Reshaping a minibinder against the toxin HigB-1

The starting design is an 89-residue helical minibinder that lays its third, fourth and fifth helices against toxin HigB-1 from Pseudomonadota. All the structures and binding outcomes here are computed predictions, not experimental measurements.

Target sequence: MAIQSFSCPDTEELFTTGKNARFANIRDVAIRKLTQLDAAPTVVFMKMPPGNDLKFYDGAWHVRIKQQWRLIFKWGDAGPYDVRIDDPH

Starting design: MEEIIKELQKENPDYEKAIKMFFKLQGKEIKEDLKSKEDKRDFLKLALFMYLMKEGIKYSKEQAEEGLELYYKFENTGAYKELVKILNQ

Binder helix 3 covers the target's Gln36, Phe45, Met48, Pro49 and Pro50. Helix 4 lies along the target's Pro41, Val44, Phe45, Lys47 and Met48, while helix 5 meets its Pro50. Each mutant below applies one or two swaps to the running best, initially this design, and is compared with it.

1. What do Lys54Asn and Leu87Asn do together? Lys54, in helix 3, rests on target Pro49, and Leu87, in helix 5, on target Pro50. The modelled interface improves, and this mutant becomes the running best. Both asparagines keep those proline contacts. The binder's Met53 gains a backbone hydrogen bond to target Gln36, while its Asn88 stops packing against Pro50. Shorter polar side chains may suit these spots, but neither swap can be credited alone.

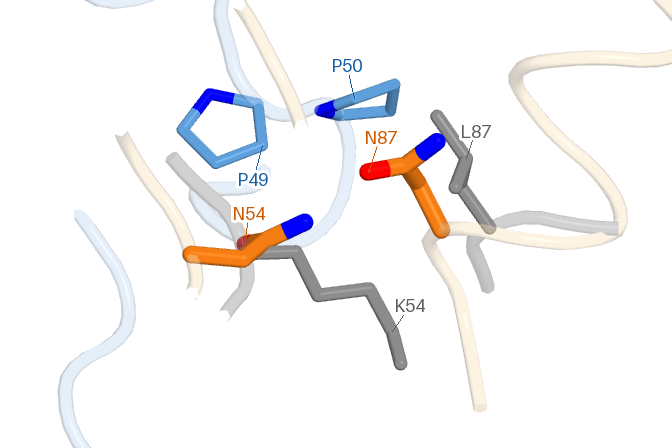
Lys54Asn and Leu87Asn beside target Pro49 and Pro50, with old side chains in gray, new ones in orange and target residues in blue. Throughout, dashed lines are the polar contacts of just the one model drawn; only those that persist from model to model count as bonds in the text.

2. How does Gly56Asn fare alongside Tyr72Ala? Gly56, in a loop, grazes target Arg32, and Tyr72, in helix 4, leans on target Val44. Predicted affinity decreases. Asn56 now lies against Arg32, but Ala72 has no lasting contact and the Met53 hydrogen bond disappears. Uncovering the nonpolar Val44 may cost more than the new contact supplies.

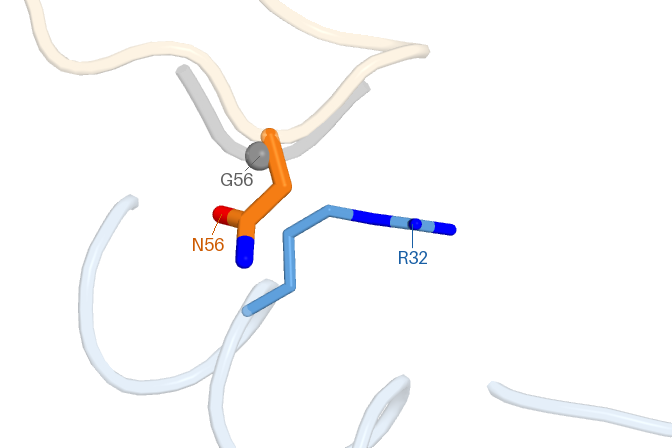
Gly56Asn next to target Arg32.

3. What happens with Phe49Ile and Tyr59Phe? Phe49, in helix 3, touches target Phe45 and Met48, and Tyr59, in the following loop, also meets Phe45. The calculation strongly disfavors the pair. Phe59 stays on Phe45, but Ile49 loses steady contact and the Met53 hydrogen bond goes, although helix 4 gains contacts with target Pro41 and Thr42. Isoleucine probably lacks the ring's reach, though the missing tyrosine hydroxyl could matter too.

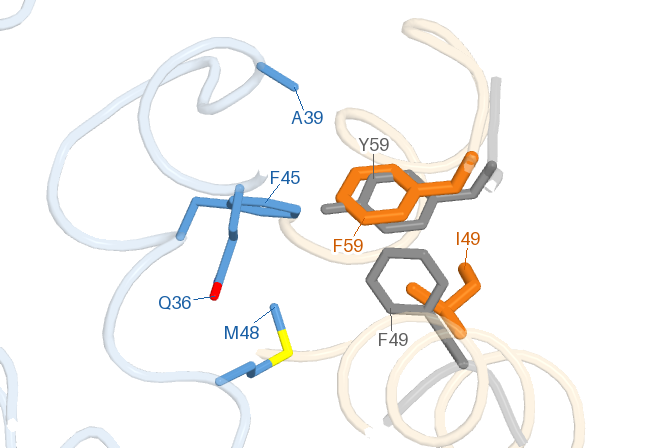
Phe49Ile and Tyr59Phe with target Gln36, Ala39, Phe45 and Met48.

4. What does Met50Phe change? This helix 3 methionine lies across target Met48 and Pro50. Predicted affinity is about the same, so Met50 stays. The ring keeps both contacts and adds target Pro49, and the binder's Leu68 reaches Met48, while the Met53 hydrogen bond is lost. The site seems to accept either large nonpolar side chain.

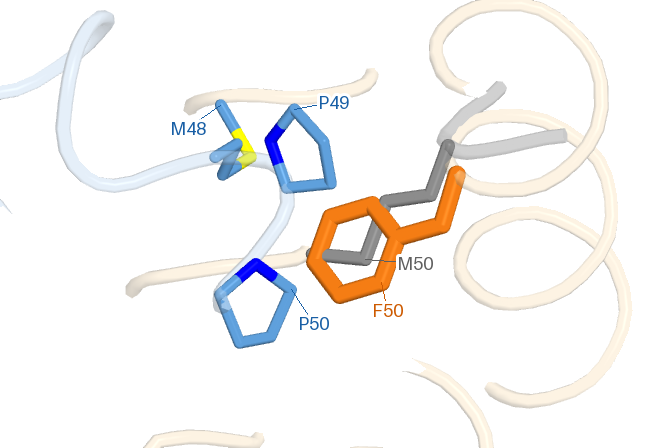
Met50Phe against target Met48, Pro49 and Pro50.

5. How does the interface respond to Tyr71His? From helix 4, Tyr71 spans target Val44, Lys47 and Met48. The modelled interface deteriorates sharply. Histidine holds on to Lys47 and Met48 but lets go of Val44, and the Met53 hydrogen bond is again absent. A smaller, more polar ring is probably a poor cover for this greasy patch.

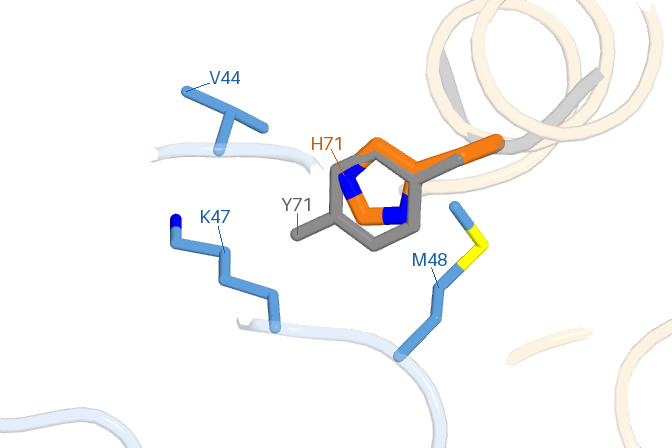
Tyr71His with target Val44, Lys47 and Met48.

6. What comes of Ala64Trp with Leu68Phe? Both sit in helix 4, where Ala64 touches target Phe45 and Leu68 nestles among target Pro41, Val44 and Phe45. Predicted affinity is far lower. The calculation finds no reliable placement for the binder, so no new contacts can be read. Two bulky rings a helical turn apart may overcrowd this surface.

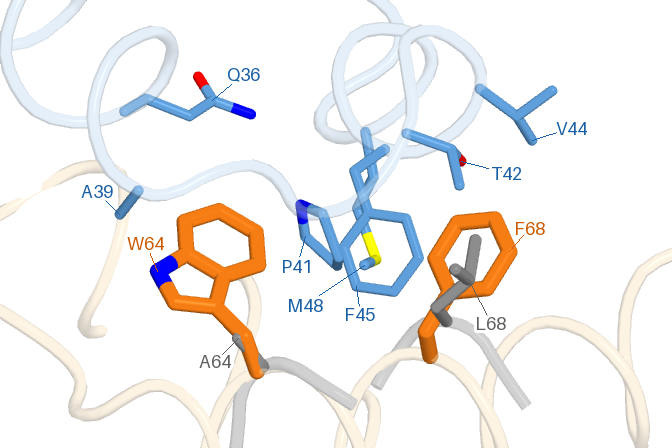
Ala64Trp and Leu68Phe amid target residues including Pro41, Val44 and Phe45.

7. What about Ala64Ile? The alanine's only packing partner is target Phe45. Predicted affinity increases, and the swap joins the running best. Isoleucine reaches target Ala39 and Pro41 as well as Phe45, apparently filling nonpolar space that a methyl group leaves empty. The binder's Tyr59 now also meets target Gln36 and Ala39, and its Asn54 makes a backbone hydrogen bond to target Arg32. The Met53 hydrogen bond vanishes here too, so it seems dispensable.

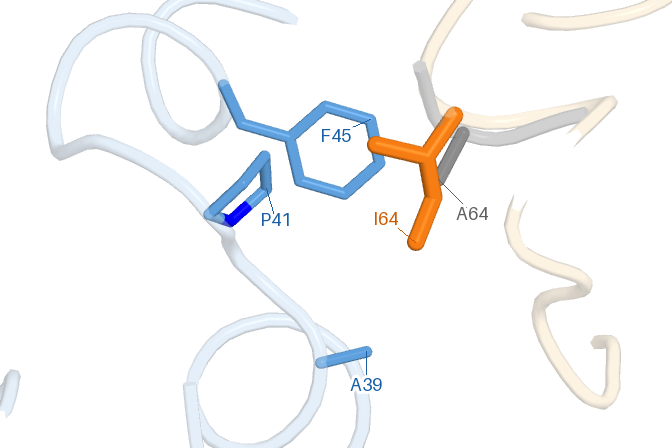
Ala64Ile beside target Ala39, Pro41 and Phe45.

8. Where do Tyr72Ser and Asn87Gly lead? Tyr72 covers target Val44, and Asn87 sits on target Pro50. This mutant is heavily disfavored by the calculation. Ser72 makes no steady contact, Gly87 only skims target Pro50 and Gly51, and the binder's Tyr59 comes away from target Gln36, Ala39 and Phe45. Both swaps remove packing, and glycine may also loosen helix 5, so the cause could lie with either.

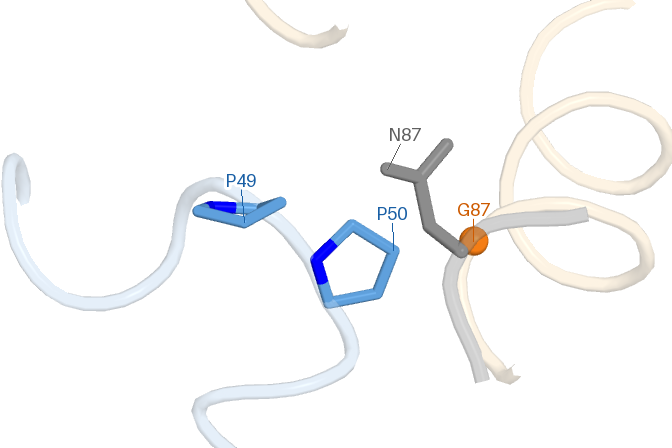
Asn87Gly near target Pro49 and Pro50.

9. What is the effect of Val84Ile? Val84, in helix 5, presses on target Pro50. Predicted affinity drops steeply. Isoleucine still touches Pro50, and the binder's Phe49 and Leu68 pick up target Met48, but Tyr59 loses its packing on target Gln36, Ala39 and Phe45. One extra carbon at a snug contact may tilt the binder enough to lift that distant loop.

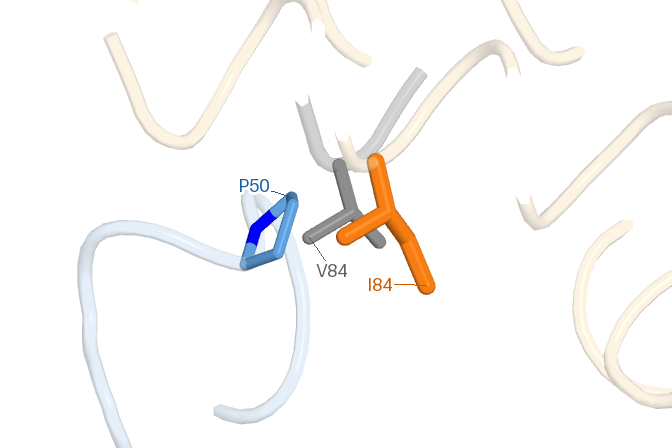
Val84Ile against target Pro50.

10. How do Leu68Ala and Tyr80Ile play out? Leu68 contacts target Pro41, Val44 and Phe45, while Tyr80, in helix 5, only brushes target Lys47, Met48 and Pro50. The modelled interface deteriorates greatly, and the binder has no dependable pose. Trimming the leucine likely leaves a cavity, though this mutant cannot separate that from the loss of the tyrosine.

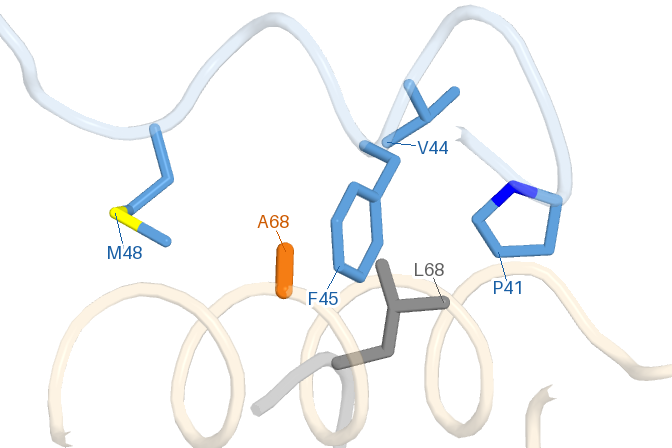
Leu68Ala with target Pro41, Val44, Phe45 and Met48.

11. What does Tyr72Phe do? The tyrosine's partner is target Val44. Predicted affinity hardly moves, and the running best keeps Tyr72. Phenylalanine makes the same contact, suggesting that the ring does the work and the hydroxyl adds little. That fits mutants 2 and 8, where small residues lose touch with Val44.

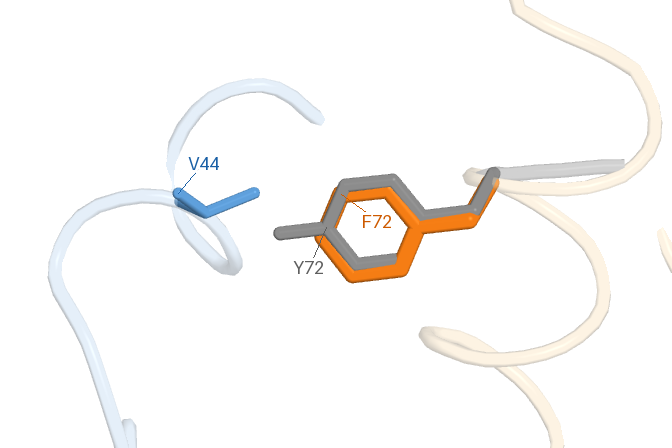
Tyr72Phe beside target Val44.

12. What follows from Asn54Ser and Gln89Lys? Asn54 rests on target Pro49 and makes the backbone hydrogen bond to target Arg32, while the terminal Gln89 just grazes target Arg64. The calculation has no real preference, and neither swap is kept. Ser54 only lightly touches Arg32 and Pro49, and Lys89 has no lasting partner. The Arg32 hydrogen bond therefore appears to contribute little.

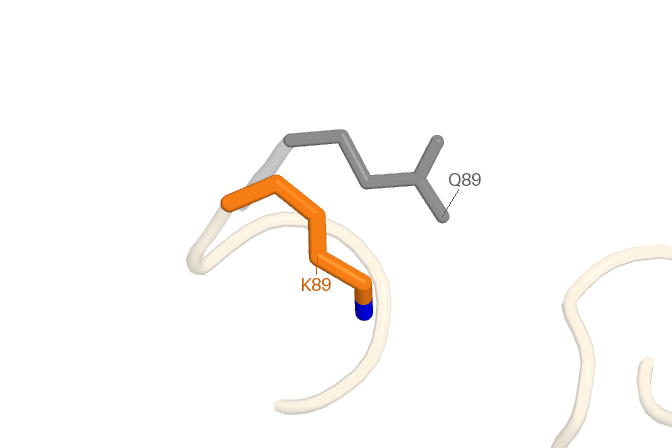
Gln89Lys, with no target residue near enough to be drawn.

13. How does Leu68Met compare? The leucine sits among target Pro41, Val44 and Phe45. The modelled interface is about as good as before, so Leu68 remains. Methionine gives up Pro41 but keeps the other two. Its similar volume and flexible nonpolar chain probably let it fill much the same space.

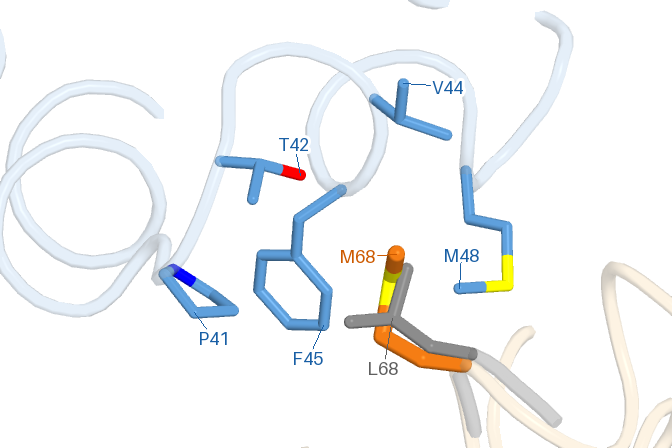
Leu68Met with target Pro41, Thr42, Val44, Phe45 and Met48.

14. What do Met53Glu and Ile57Trp bring? Met53, in helix 3, reaches target Gln36, Phe45, Met48 and Pro49, whereas the loop residue Ile57 makes only glancing contact with target Thr35. Predicted affinity is much lower, and no trustworthy pose emerges. Burying a carboxylate among mostly nonpolar groups is a likely cause, but the bulky tryptophan may contribute.

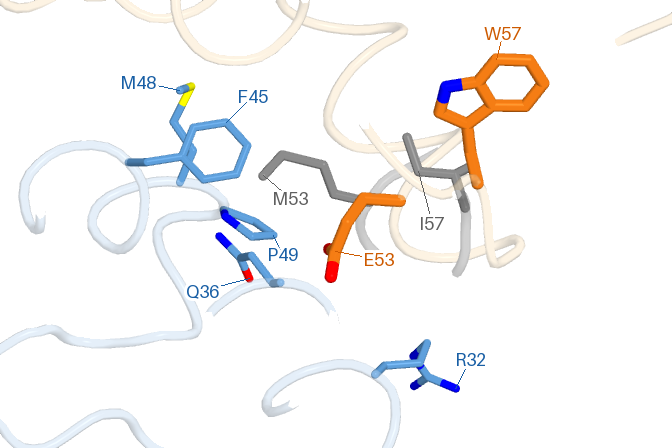
Met53Glu and Ile57Trp, overlaid on the earlier design's pose, with target Arg32, Gln36, Phe45, Met48 and Pro49.

15. What does Leu68Phe do by itself? Again the leucine starts against target Pro41, Val44 and Phe45. The calculation disfavors the swap by a wide margin and cannot place the binder with confidence. Since methionine is tolerated, the trouble is probably the ring's width and rigidity. This swap could be enough to explain mutant 6, leaving the effect of Trp64 unknown.

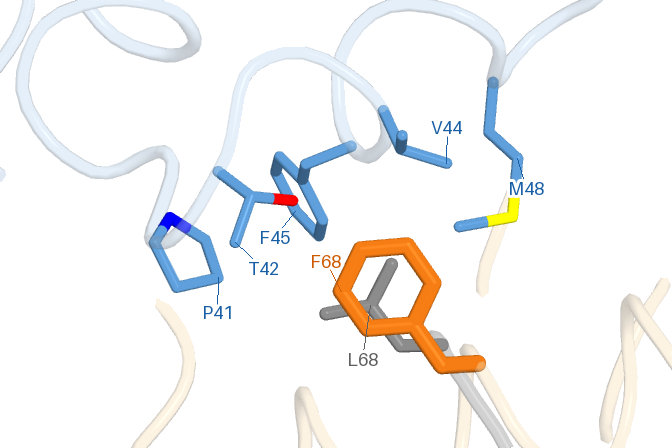
Leu68Phe among target Pro41, Thr42, Val44, Phe45 and Met48.

16. What is the result of Ile64Met? Ile64 touches target Ala39, Pro41 and Phe45. Predicted affinity decreases markedly. Methionine misses Pro41, the binder's Tyr59 slips off target Gln36 and Ala39, and its Met53 leaves target Pro49. The site seems to suit isoleucine's compact branch close to the backbone better than a long, unbranched chain.

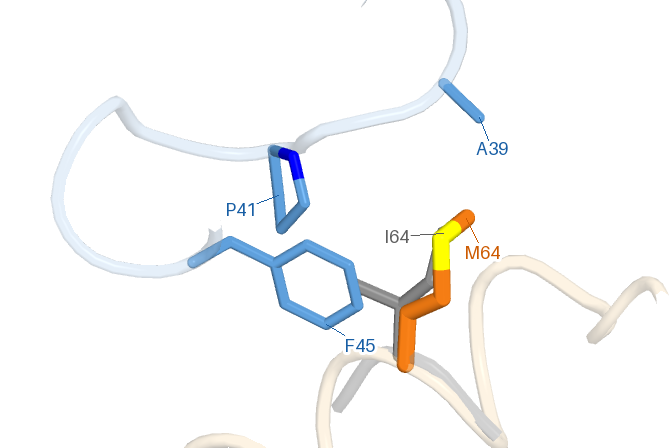
Ile64Met with target Ala39, Pro41 and Phe45.

17. What if Asn54Lys and Asn87Leu restore the original residues, now alongside Ile64? The asparagines sit on target Pro49 and Pro50 respectively, with Asn54 also bonded to target Arg32. The modelled interface deteriorates substantially. Both proline contacts survive, but the hydrogen bond goes, Tyr59 leaves target Gln36 and Ala39, and Met50 leaves Pro49. This agrees with mutant 1, though the contacts don't reveal which position matters more.

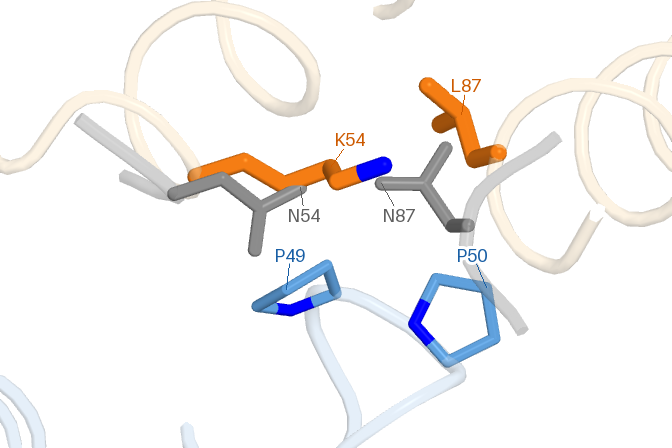
Asn54Lys and Asn87Leu beside target Pro49 and Pro50.

18. How does Leu68Ala fare alone? The swap shortens the side chain that meets target Pro41, Val44 and Phe45. Predicted affinity falls a long way, with no credible pose for the binder. Mutant 10's result thus needs no contribution from Tyr80Ile. Taken with the methionine and phenylalanine mutants, this suggests a hollow that must be filled but not overfilled.

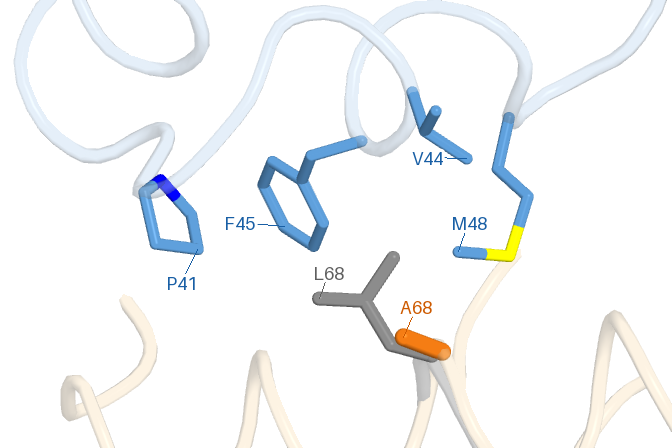
Leu68Ala, overlaid on the earlier design's pose, with target Pro41, Val44, Phe45 and Met48.

19. What happens when Ile64Leu is paired with Asn87Leu? Ile64 lies against target Ala39, Pro41 and Phe45, and Asn87 against target Pro50. The pair is strongly disfavored by the calculation, which settles on no reliable pose. Leu87 still allows a pose in mutant 17, so leucine's different branch point at position 64 is a suspect, although this mutant does not isolate it.

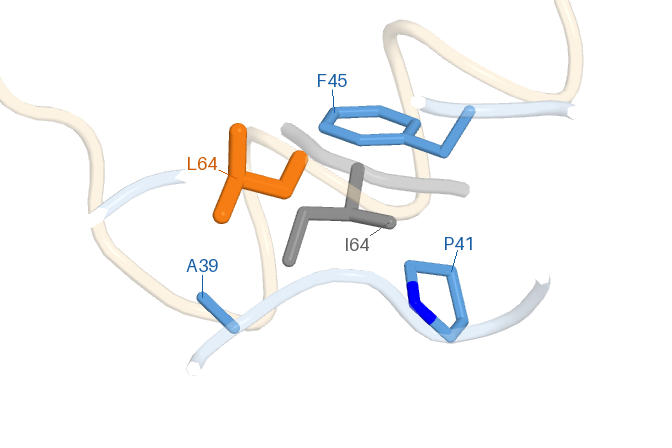
Ile64Leu next to target Ala39, Pro41 and Phe45.

The best design overall is mutant 7, which carries Lys54Asn, Ala64Ile and Leu87Asn. Its predicted affinity is far higher than that of the starting design, and its interface is modelled with confidence.

Final design: MEEIIKELQKENPDYEKAIKMFFKLQGKEIKEDLKSKEDKRDFLKLALFMYLMNEGIKYSKEQIEEGLELYYKFENTGAYKELVKINNQ

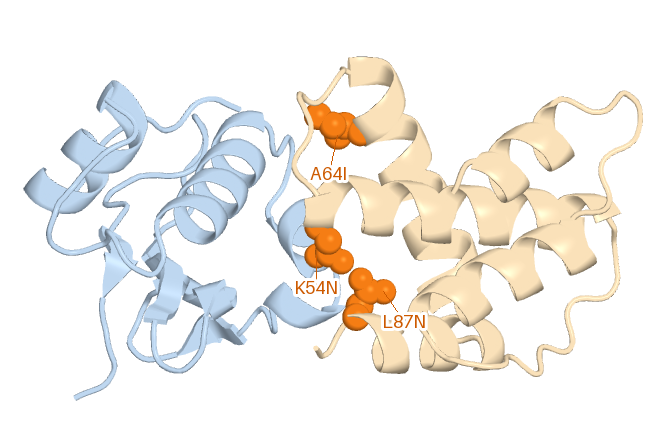
The whole final complex, with the target in pale blue, the binder in pale orange and side chains that differ from the start as orange spheres.

What does HigB-1 want from a binder? The predictions favor closely fitted nonpolar side chains over the target's Pro41, Val44, Phe45, Met48, Pro49 and Pro50. On binder helix 4, that means isoleucine at 64, leucine or methionine at 68, tyrosine at 71 and an aromatic ring at 72. On helix 3, they favor methionine or phenylalanine at 50 and, on the evidence of paired swaps, keeping Phe49 and Met53. Valine suits position 84. Asparagines at 54 and 87 are favored as a pair, with serine apparently tolerated at 54. Tyr59's packing on target Gln36 and Ala39 is worth preserving, since several strongly disfavored mutants lose it.

The calculations argue against alanine or phenylalanine at 68, methionine at 64, histidine at 71 and isoleucine at 84. Less directly, they also warn against leucine at 64, a negative charge at 53 and small residues at 72. On this surface, predicted affinity seems to depend more on the exact size and shape of nonpolar side chains than on any one hydrogen bond.